The starting design is an antibody Fv set against a four helix bundle protein from Ignavibacteriota. Its structures, and every change in binding described here, come from computation rather than experiment.

Target sequence: MSNPSNLRVYNTAGEIADEIALLVRNWPEFDQRSMGMQIIRAADSIGNNISEGYGRLSTGERMQFFFYADSSLQEVRNKVKRSVNRGLVDPVWAKEFDQRLLQLSISIIEFCWSIIERDTTYKGPYRERIQKRMWWRNKRSSTSSPD

Starting design: VH: EVQLVESGGGLIQPGGSLRLSCVVSGFTIRSYHMSWIRQAPGKGLEWVSVILIGGYTLYADSVKGRFTISRDSSQNTLYLQMNSLRAEDTAVYYCARARTRSAAWGQGTLVTVSS VL: DIQMTQSPSPLSASVGDRVTITCQASQDVNRFLNWYQQKPGKAPKLLIHDAKKLAAGVPSRFSGSGSGTDFTFTISSLQPEDIATYYCQQYLSAPYTFGGGTKVEIK

The predicted pose of the binder on its target:
Amino acid sequence: MSNPSNLRVYNTAGEIADEIALLVRNWPEFDQRSMGMQIIRAADSIGNNISEGYGRLSTGERMQFFFYADSSLQEVRNKVKRSVNRGLVDPVWAKEFDQRLLQLSISIIEFCWSIIERDTTYKGPYRERIQKRMWWRNKRSSTSSPD
Amino acid sequence: EVQLVESGGGLIQPGGSLRLSCVVSGFTIRSYHMSWIRQAPGKGLEWVSVILIGGYTLYADSVKGRFTISRDSSQNTLYLQMNSLRAEDTAVYYCARARTRSAAWGQGTLVTVSS
Amino acid sequence: DIQMTQSPSPLSASVGDRVTITCQASQDVNRFLNWYQQKPGKAPKLLIHDAKKLAAGVPSRFSGSGSGTDFTFTISSLQPEDIATYYCQQYLSAPYTFGGGTKVEIK
């Protein structure tokens, strides 16, 4: 399997996962074994799915794994919110961390778009899904600085 | 045993600079959010700054642009660089492991800013 | 910024009295509120976190209640060693503002 160590989204996913692991290490044992195991597994899955998609040749398979990465990312976002409600993490950290997760999600979709844009023969369902996500990104940009 | 030991306080003239240090033991500084809190003589507690586990920093408005929080994970030490000091910065400065269930504070170091 | 207003300040009471301190936030801070005890010449000590949860090793005579904007800290039976200044602090958002403090004295 190819190592995507030069890929910014992969490295960012790894940094996010490592930060989660540092936090969970200091949780009470019950929470480490429940929420902690789940959030670490979800966080590690982001990079694992990016790596899997990077190693595929078919555009459809690549998109599938990158969307799995984004799904894992959304799970992390949800579990961070629950961790705040359970008093396990600082709410100011959680807000800042969520912004980093959102930015990574955007970067994953932009990466997907660059691949699909270059593969004009791809006819699978991810083209429309990615175009919709890019339309929303571009809509927000047009209110401040269209590029 | 968790310990936080501040140092670097002293008497300084207005406009001067000081760097406070806080050496921690019993835990890894990199794994916690770390804060500086100060208390002017005879007054209440005032939050100064925090460095979050990921490295993001936040400051009280009264110190923004003059103070810089940082850490050195290899030395297990938190720093506060204080520039352009003013008389109203006179206080005992506490290093603290921030706010979740296991808060821990040092004993403080006194900074006096006086002509 | 979220202002935290404590009352009363100061407070005099007798050993054995029930002591109640209130803290009001200028905005909804949910349950993200701590209570600290500071004895003269000492660093503050965390007593209550998440508005009502006792920190490890804190005697059960201390309690906290409330959410949103109105919070109460209670000492059920004041002991001589409880002479201190008590602070609330919100930690929902920076700046992590403290209340002005309530000095508890024995009369």

Numbering runs sequentially along each chain. Antibody residues carry VH or VL, and all others belong to the target.

The first two VH loops lie against a target helix at E19, L22, L23 and N26, and also reach W93 and E96. VH R99 forms a salt bridge with D90, while the VL loops cover V84, N85, P91 and V92. Each variant is compared with the baseline, the best design so far.

What happens with L to F at position 52 of VH and L to Y at position 92 of VL? The variant is predicted to bind better and becomes the baseline. VH L52 rested on W93, whereas the phenylalanine covers both V92 and W93, plausibly because a broader ring suits this nonpolar patch. VL position 92 only grazes P91 and V92 before and after, though its share of the gain cannot be separated out.

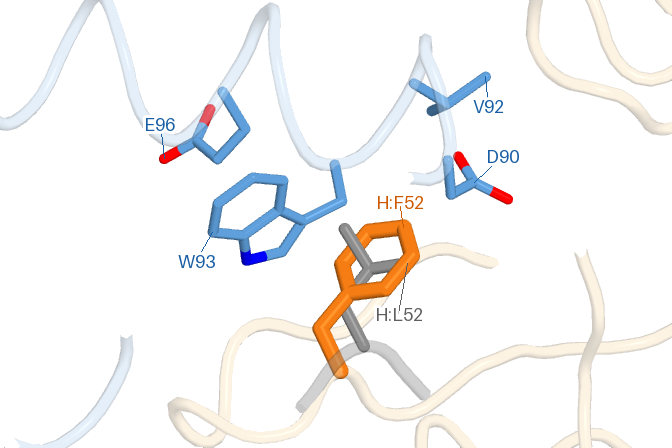
VH L to F at position 52 near D90, V92, W93 and E96, with the old side chain gray, the new one orange and the target blue. Only one of the repeated predictions is pictured each time, with dashes for its possible hydrogen bonds; the description keeps to bonds found in a majority of the models.

How about L to D at position 58 of VH with Y to H at position 91 of VL? Predicted binding is much weaker. VH L58 lay at the edge of V92, and VL Y91 sat against P91. The variant cannot be placed reliably on the target, so its contacts are unknown, but more polar side chains may suit this nonpolar spot poorly.

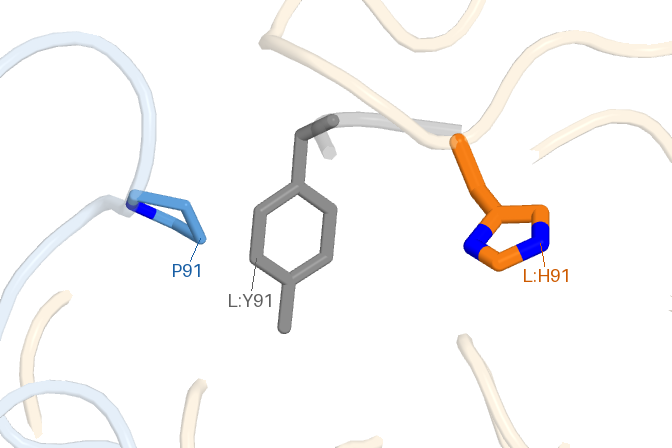
VL Y to H at position 91, beside P91.

What about two VL mutations, N to G at position 30 and S to H at position 93? They are expected to hurt badly. Position 30 has no lasting contact either way, and the histidine brushes V92 where the serine brushed V92 and K95. So small a difference does not explain the result.

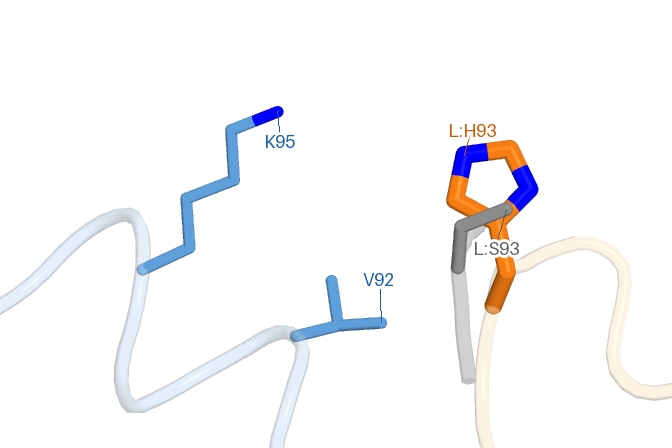
VL S to H at position 93, with V92 and K95.

How does VH respond to G to S at position 54 and Y to G at position 56? The pair is computed to be strongly unfavorable. The backbone of VH G54 hydrogen-bonded to E19, but the serine only skims E19 and the target's R100. Removing the VH Y56 ring ends its contact with E96, and VH I53 trades L22 for E19. Both mutations may unsettle this loop's fit.

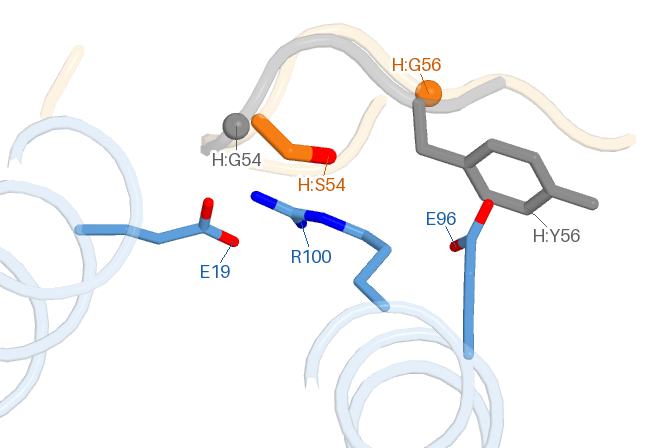
VH G to S at position 54 and Y to G at position 56, near E19, E96 and R100.

What do R to S at position 99 and T to V at position 100, both in VH, do? Predicted binding is stronger, and this variant is the new baseline. VH R99 was by now only just reaching G87 and D90, and the serine makes no consistent contact. VH T100 grazed G87, while the valine settles against L88, V89 and D90. Swapping a hydroxyl for a methyl probably suits this partly nonpolar loop, though neither mutation is tested alone. VH R101 also gains a hydrogen bond to the N26 backbone.

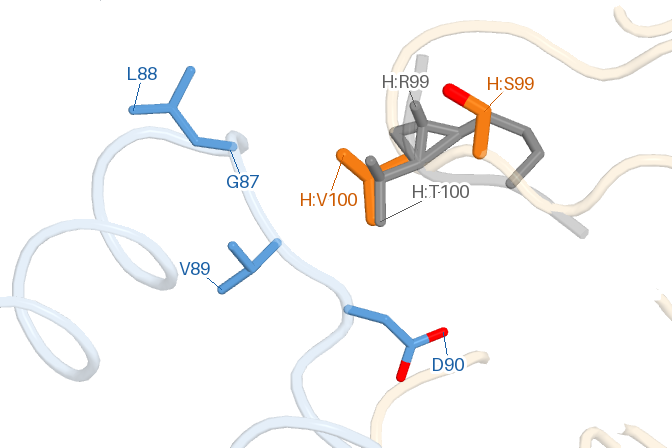
VH T to V at position 100 and R to S at position 99, beside G87, L88, V89 and D90.

What follows from R to K at position 31 and Y to R at position 96 in VL? The variant is predicted to bind worse. VL R31 lay against N85 and hydrogen-bonded to the backbones of V84 and N85; lysine keeps only the bond to N85. VL R96 still meets V92 and replaces the tyrosine's hydrogen bond to D90 with a salt bridge, which may not repay the cost of burying a charge. VL Y92 picks up K95, but VH V100 leaves L88.

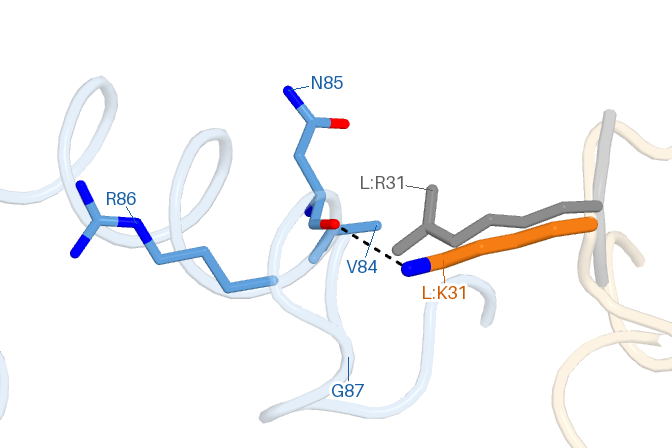
VL R to K at position 31, with V84, N85, R86 and G87.

And G to S at position 54 of VH with F to I at position 32 of VL? These are expected to hurt a great deal. They alter the glycine that bonded to E19 and remove the ring that lay across V84 and P91. No dependable binding arrangement emerges, so the cause is uncertain.

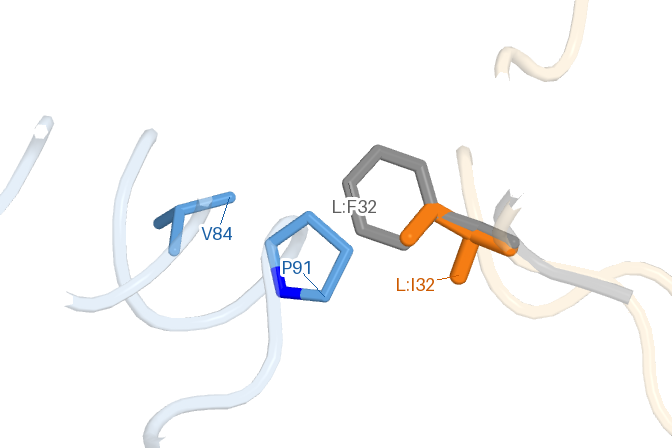
VL F to I at position 32 near V84 and P91, with the variant overlaid on the baseline's pose.

Where do A to P at position 94 and Y to W at position 96 of VL lead? Predicted binding is far weaker. The proline presses more fully on V92 than the alanine did. Tryptophan also touches V92, but it lacks the tyrosine hydroxyl, and the bond to D90 is gone. VH G54 loses E19 and VH V100 loses L88, suggesting a wider shift in fit.

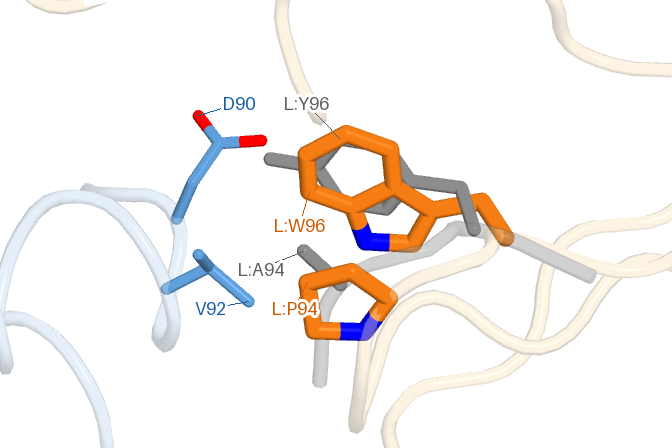
VL Y to W at position 96 and A to P at position 94, beside D90 and V92.

What if VL takes R to L at position 31 and Y to F at position 92? The combination is computed to be unfavorable. Leucine has no side-chain donors for the V84 and N85 backbones and loses steady contact. In the baseline, VL Y92 makes a backbone hydrogen bond to K95, whereas the phenylalanine merely brushes P91 and V92. VH V100 also slips off L88 and D90.

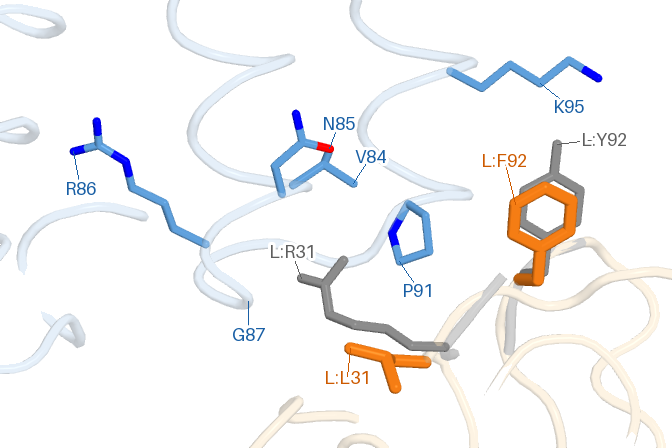
VL R to L at position 31 and Y to F at position 92, with V84 through G87, P91 and K95.

How do Y to V at position 56 of VH and R to S at position 31 of VL fare? The variant is predicted to bind much worse. The old side chains reached E96 and the V84 and N85 backbones, respectively. Both replacements may be too short, but the modelled complex is too uncertain to say.

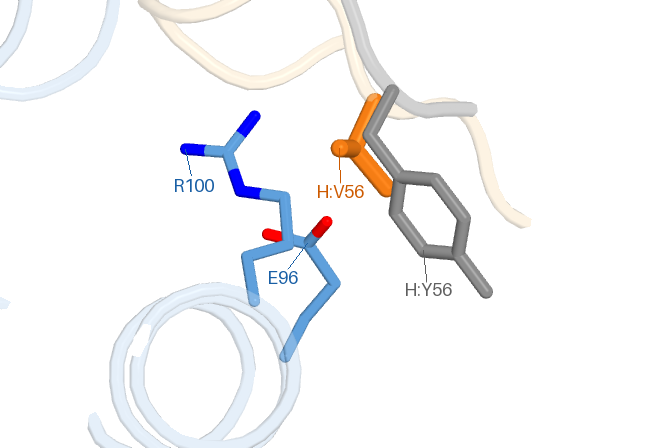
VH Y to V at position 56 near E96 and R100, with the variant superimposed on the baseline's pose.

What comes of H to V at position 33 of VH and Y to S at position 96 of VL? Predicted binding weakens sharply. Valine keeps the histidine's contact with W93, but the short serine loses D90 and hardly reaches V92. VH F52 gains E96 and VL Y92 gains K95, while VH Y32 loses its bond to N26, VH Y56 leaves E96 and VH V100 leaves L88. Shrinking two central rings seems to rearrange the interface.

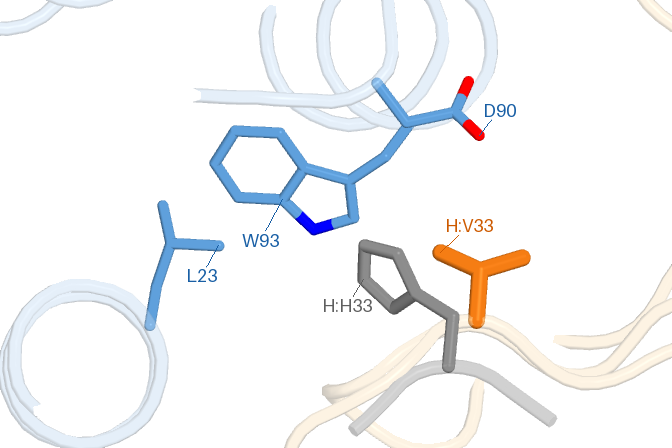
VH H to V at position 33, with L23, D90 and W93.

What is the effect of R to N at position 31 and Y to K at position 91 in VL? They are expected to hurt. Asparagine, much shorter than arginine, holds neither V84 nor N85. The lysine forms a salt bridge with D90 but gives up the ring's contact with P91, and VH V100 again loses L88. The new charge pair apparently cannot cover these losses.

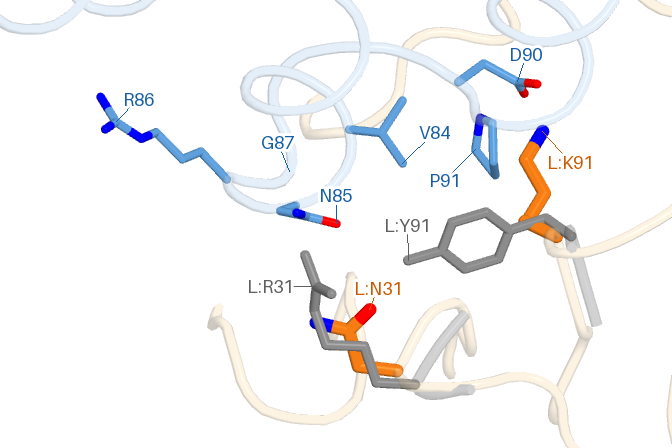
VL R to N at position 31 and Y to K at position 91, near V84 through G87, D90 and P91.

What about Y to F at position 32 and V to F at position 100 in VH? Predicted binding is about the same, and the baseline stays. VH F32 still rests on N26 without the hydrogen bond, and VH F100 keeps V89 and D90 but not L88. VH R101 also loses its bond to N26. Unless the mutations offset each other, these lost contacts seem dispensable.

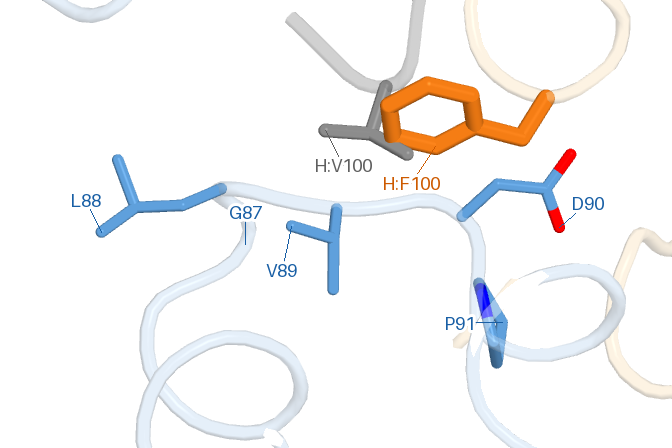
VH V to F at position 100 beside G87 through P91, with the baseline overlaid on the variant's pose.

How does VH take Y to A at position 32 with F to Y at position 52? This is computed to be very unfavorable. Alanine loses N26 altogether, and VH R101 moves its hydrogen bond from the backbone of N26 to that of R86. VH Y52 keeps W93 but not V92. Since phenylalanine was tolerated at VH position 32, the ring there may matter more than the hydroxyl, though the mutation at 52 could share the blame.

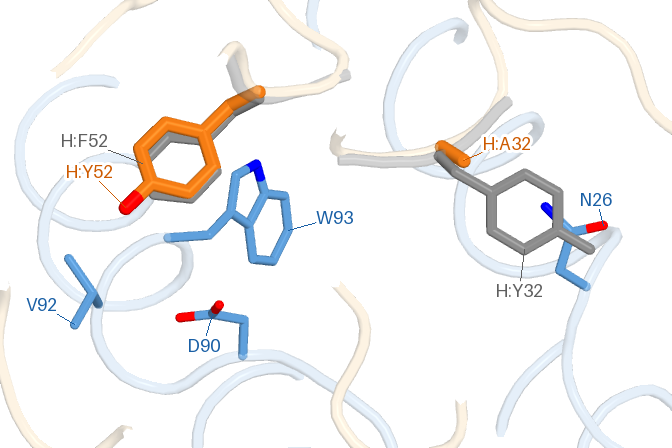
VH F to Y at position 52 and Y to A at position 32, with N26, D90, V92 and W93.

What happens with R to N at position 101 of VH and R to K at position 31 of VL? The variant is predicted to bind about as well, so the baseline holds. The asparagine loses the arginine's bond to N26 and only grazes P28. The lysine again keeps just its bond to the N85 backbone. Its apparent tolerance here suggests that the earlier loss with this lysine owed more to VL R96.

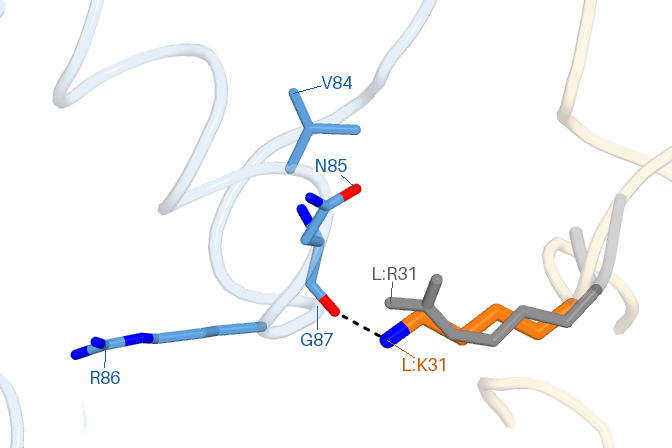
VL R to K at position 31, beside V84, N85, R86 and G87.

The best design therefore carries VH F52, VH S99, VH V100 and VL Y92. It is predicted to bind far better than the starting design, with a confidently modelled interface.

Final design: VH: EVQLVESGGGLIQPGGSLRLSCVVSGFTIRSYHMSWIRQAPGKGLEWVSVIFIGGYTLYADSVKGRFTISRDSSQNTLYLQMNSLRAEDTAVYYCARASVRSAAWGQGTLVTVSS VL: DIQMTQSPSPLSASVGDRVTITCQASQDVNRFLNWYQQKPGKAPKLLIHDAKKLAAGVPSRFSGSGSGTDFTFTISSLQPEDIATYYCQQYYSAPYTFGGGTKVEIK

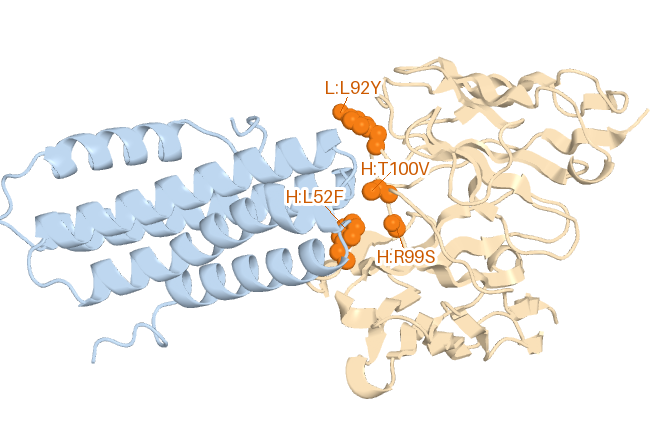
The final complex, with the target pale blue, the antibody pale orange and the side chains that differ from the start as orange spheres.

So what does this target want? With mutations always paired, individual roles remain inferences, but the predictions favor nonpolar cover for the stretch from L88 to W93. That means phenylalanine at VH 52 over V92 and W93, valine or phenylalanine at VH 100 against V89, and the rings of VL F32 and VL Y91 on P91, with VH H33 kept against W93.

Around that patch, they favor an aromatic ring at VH 32 on N26, VH G54 at E19, VH Y56 at E96, VL Y92 by K95 and VL Y96 bridging D90 and V92. VL 31 appears to need a long, positively charged donor for the N85 backbone. The moves to avoid are shrinking the interface rings, putting serine at VH 54, and trading a well-seated tyrosine for a salt bridge to D90.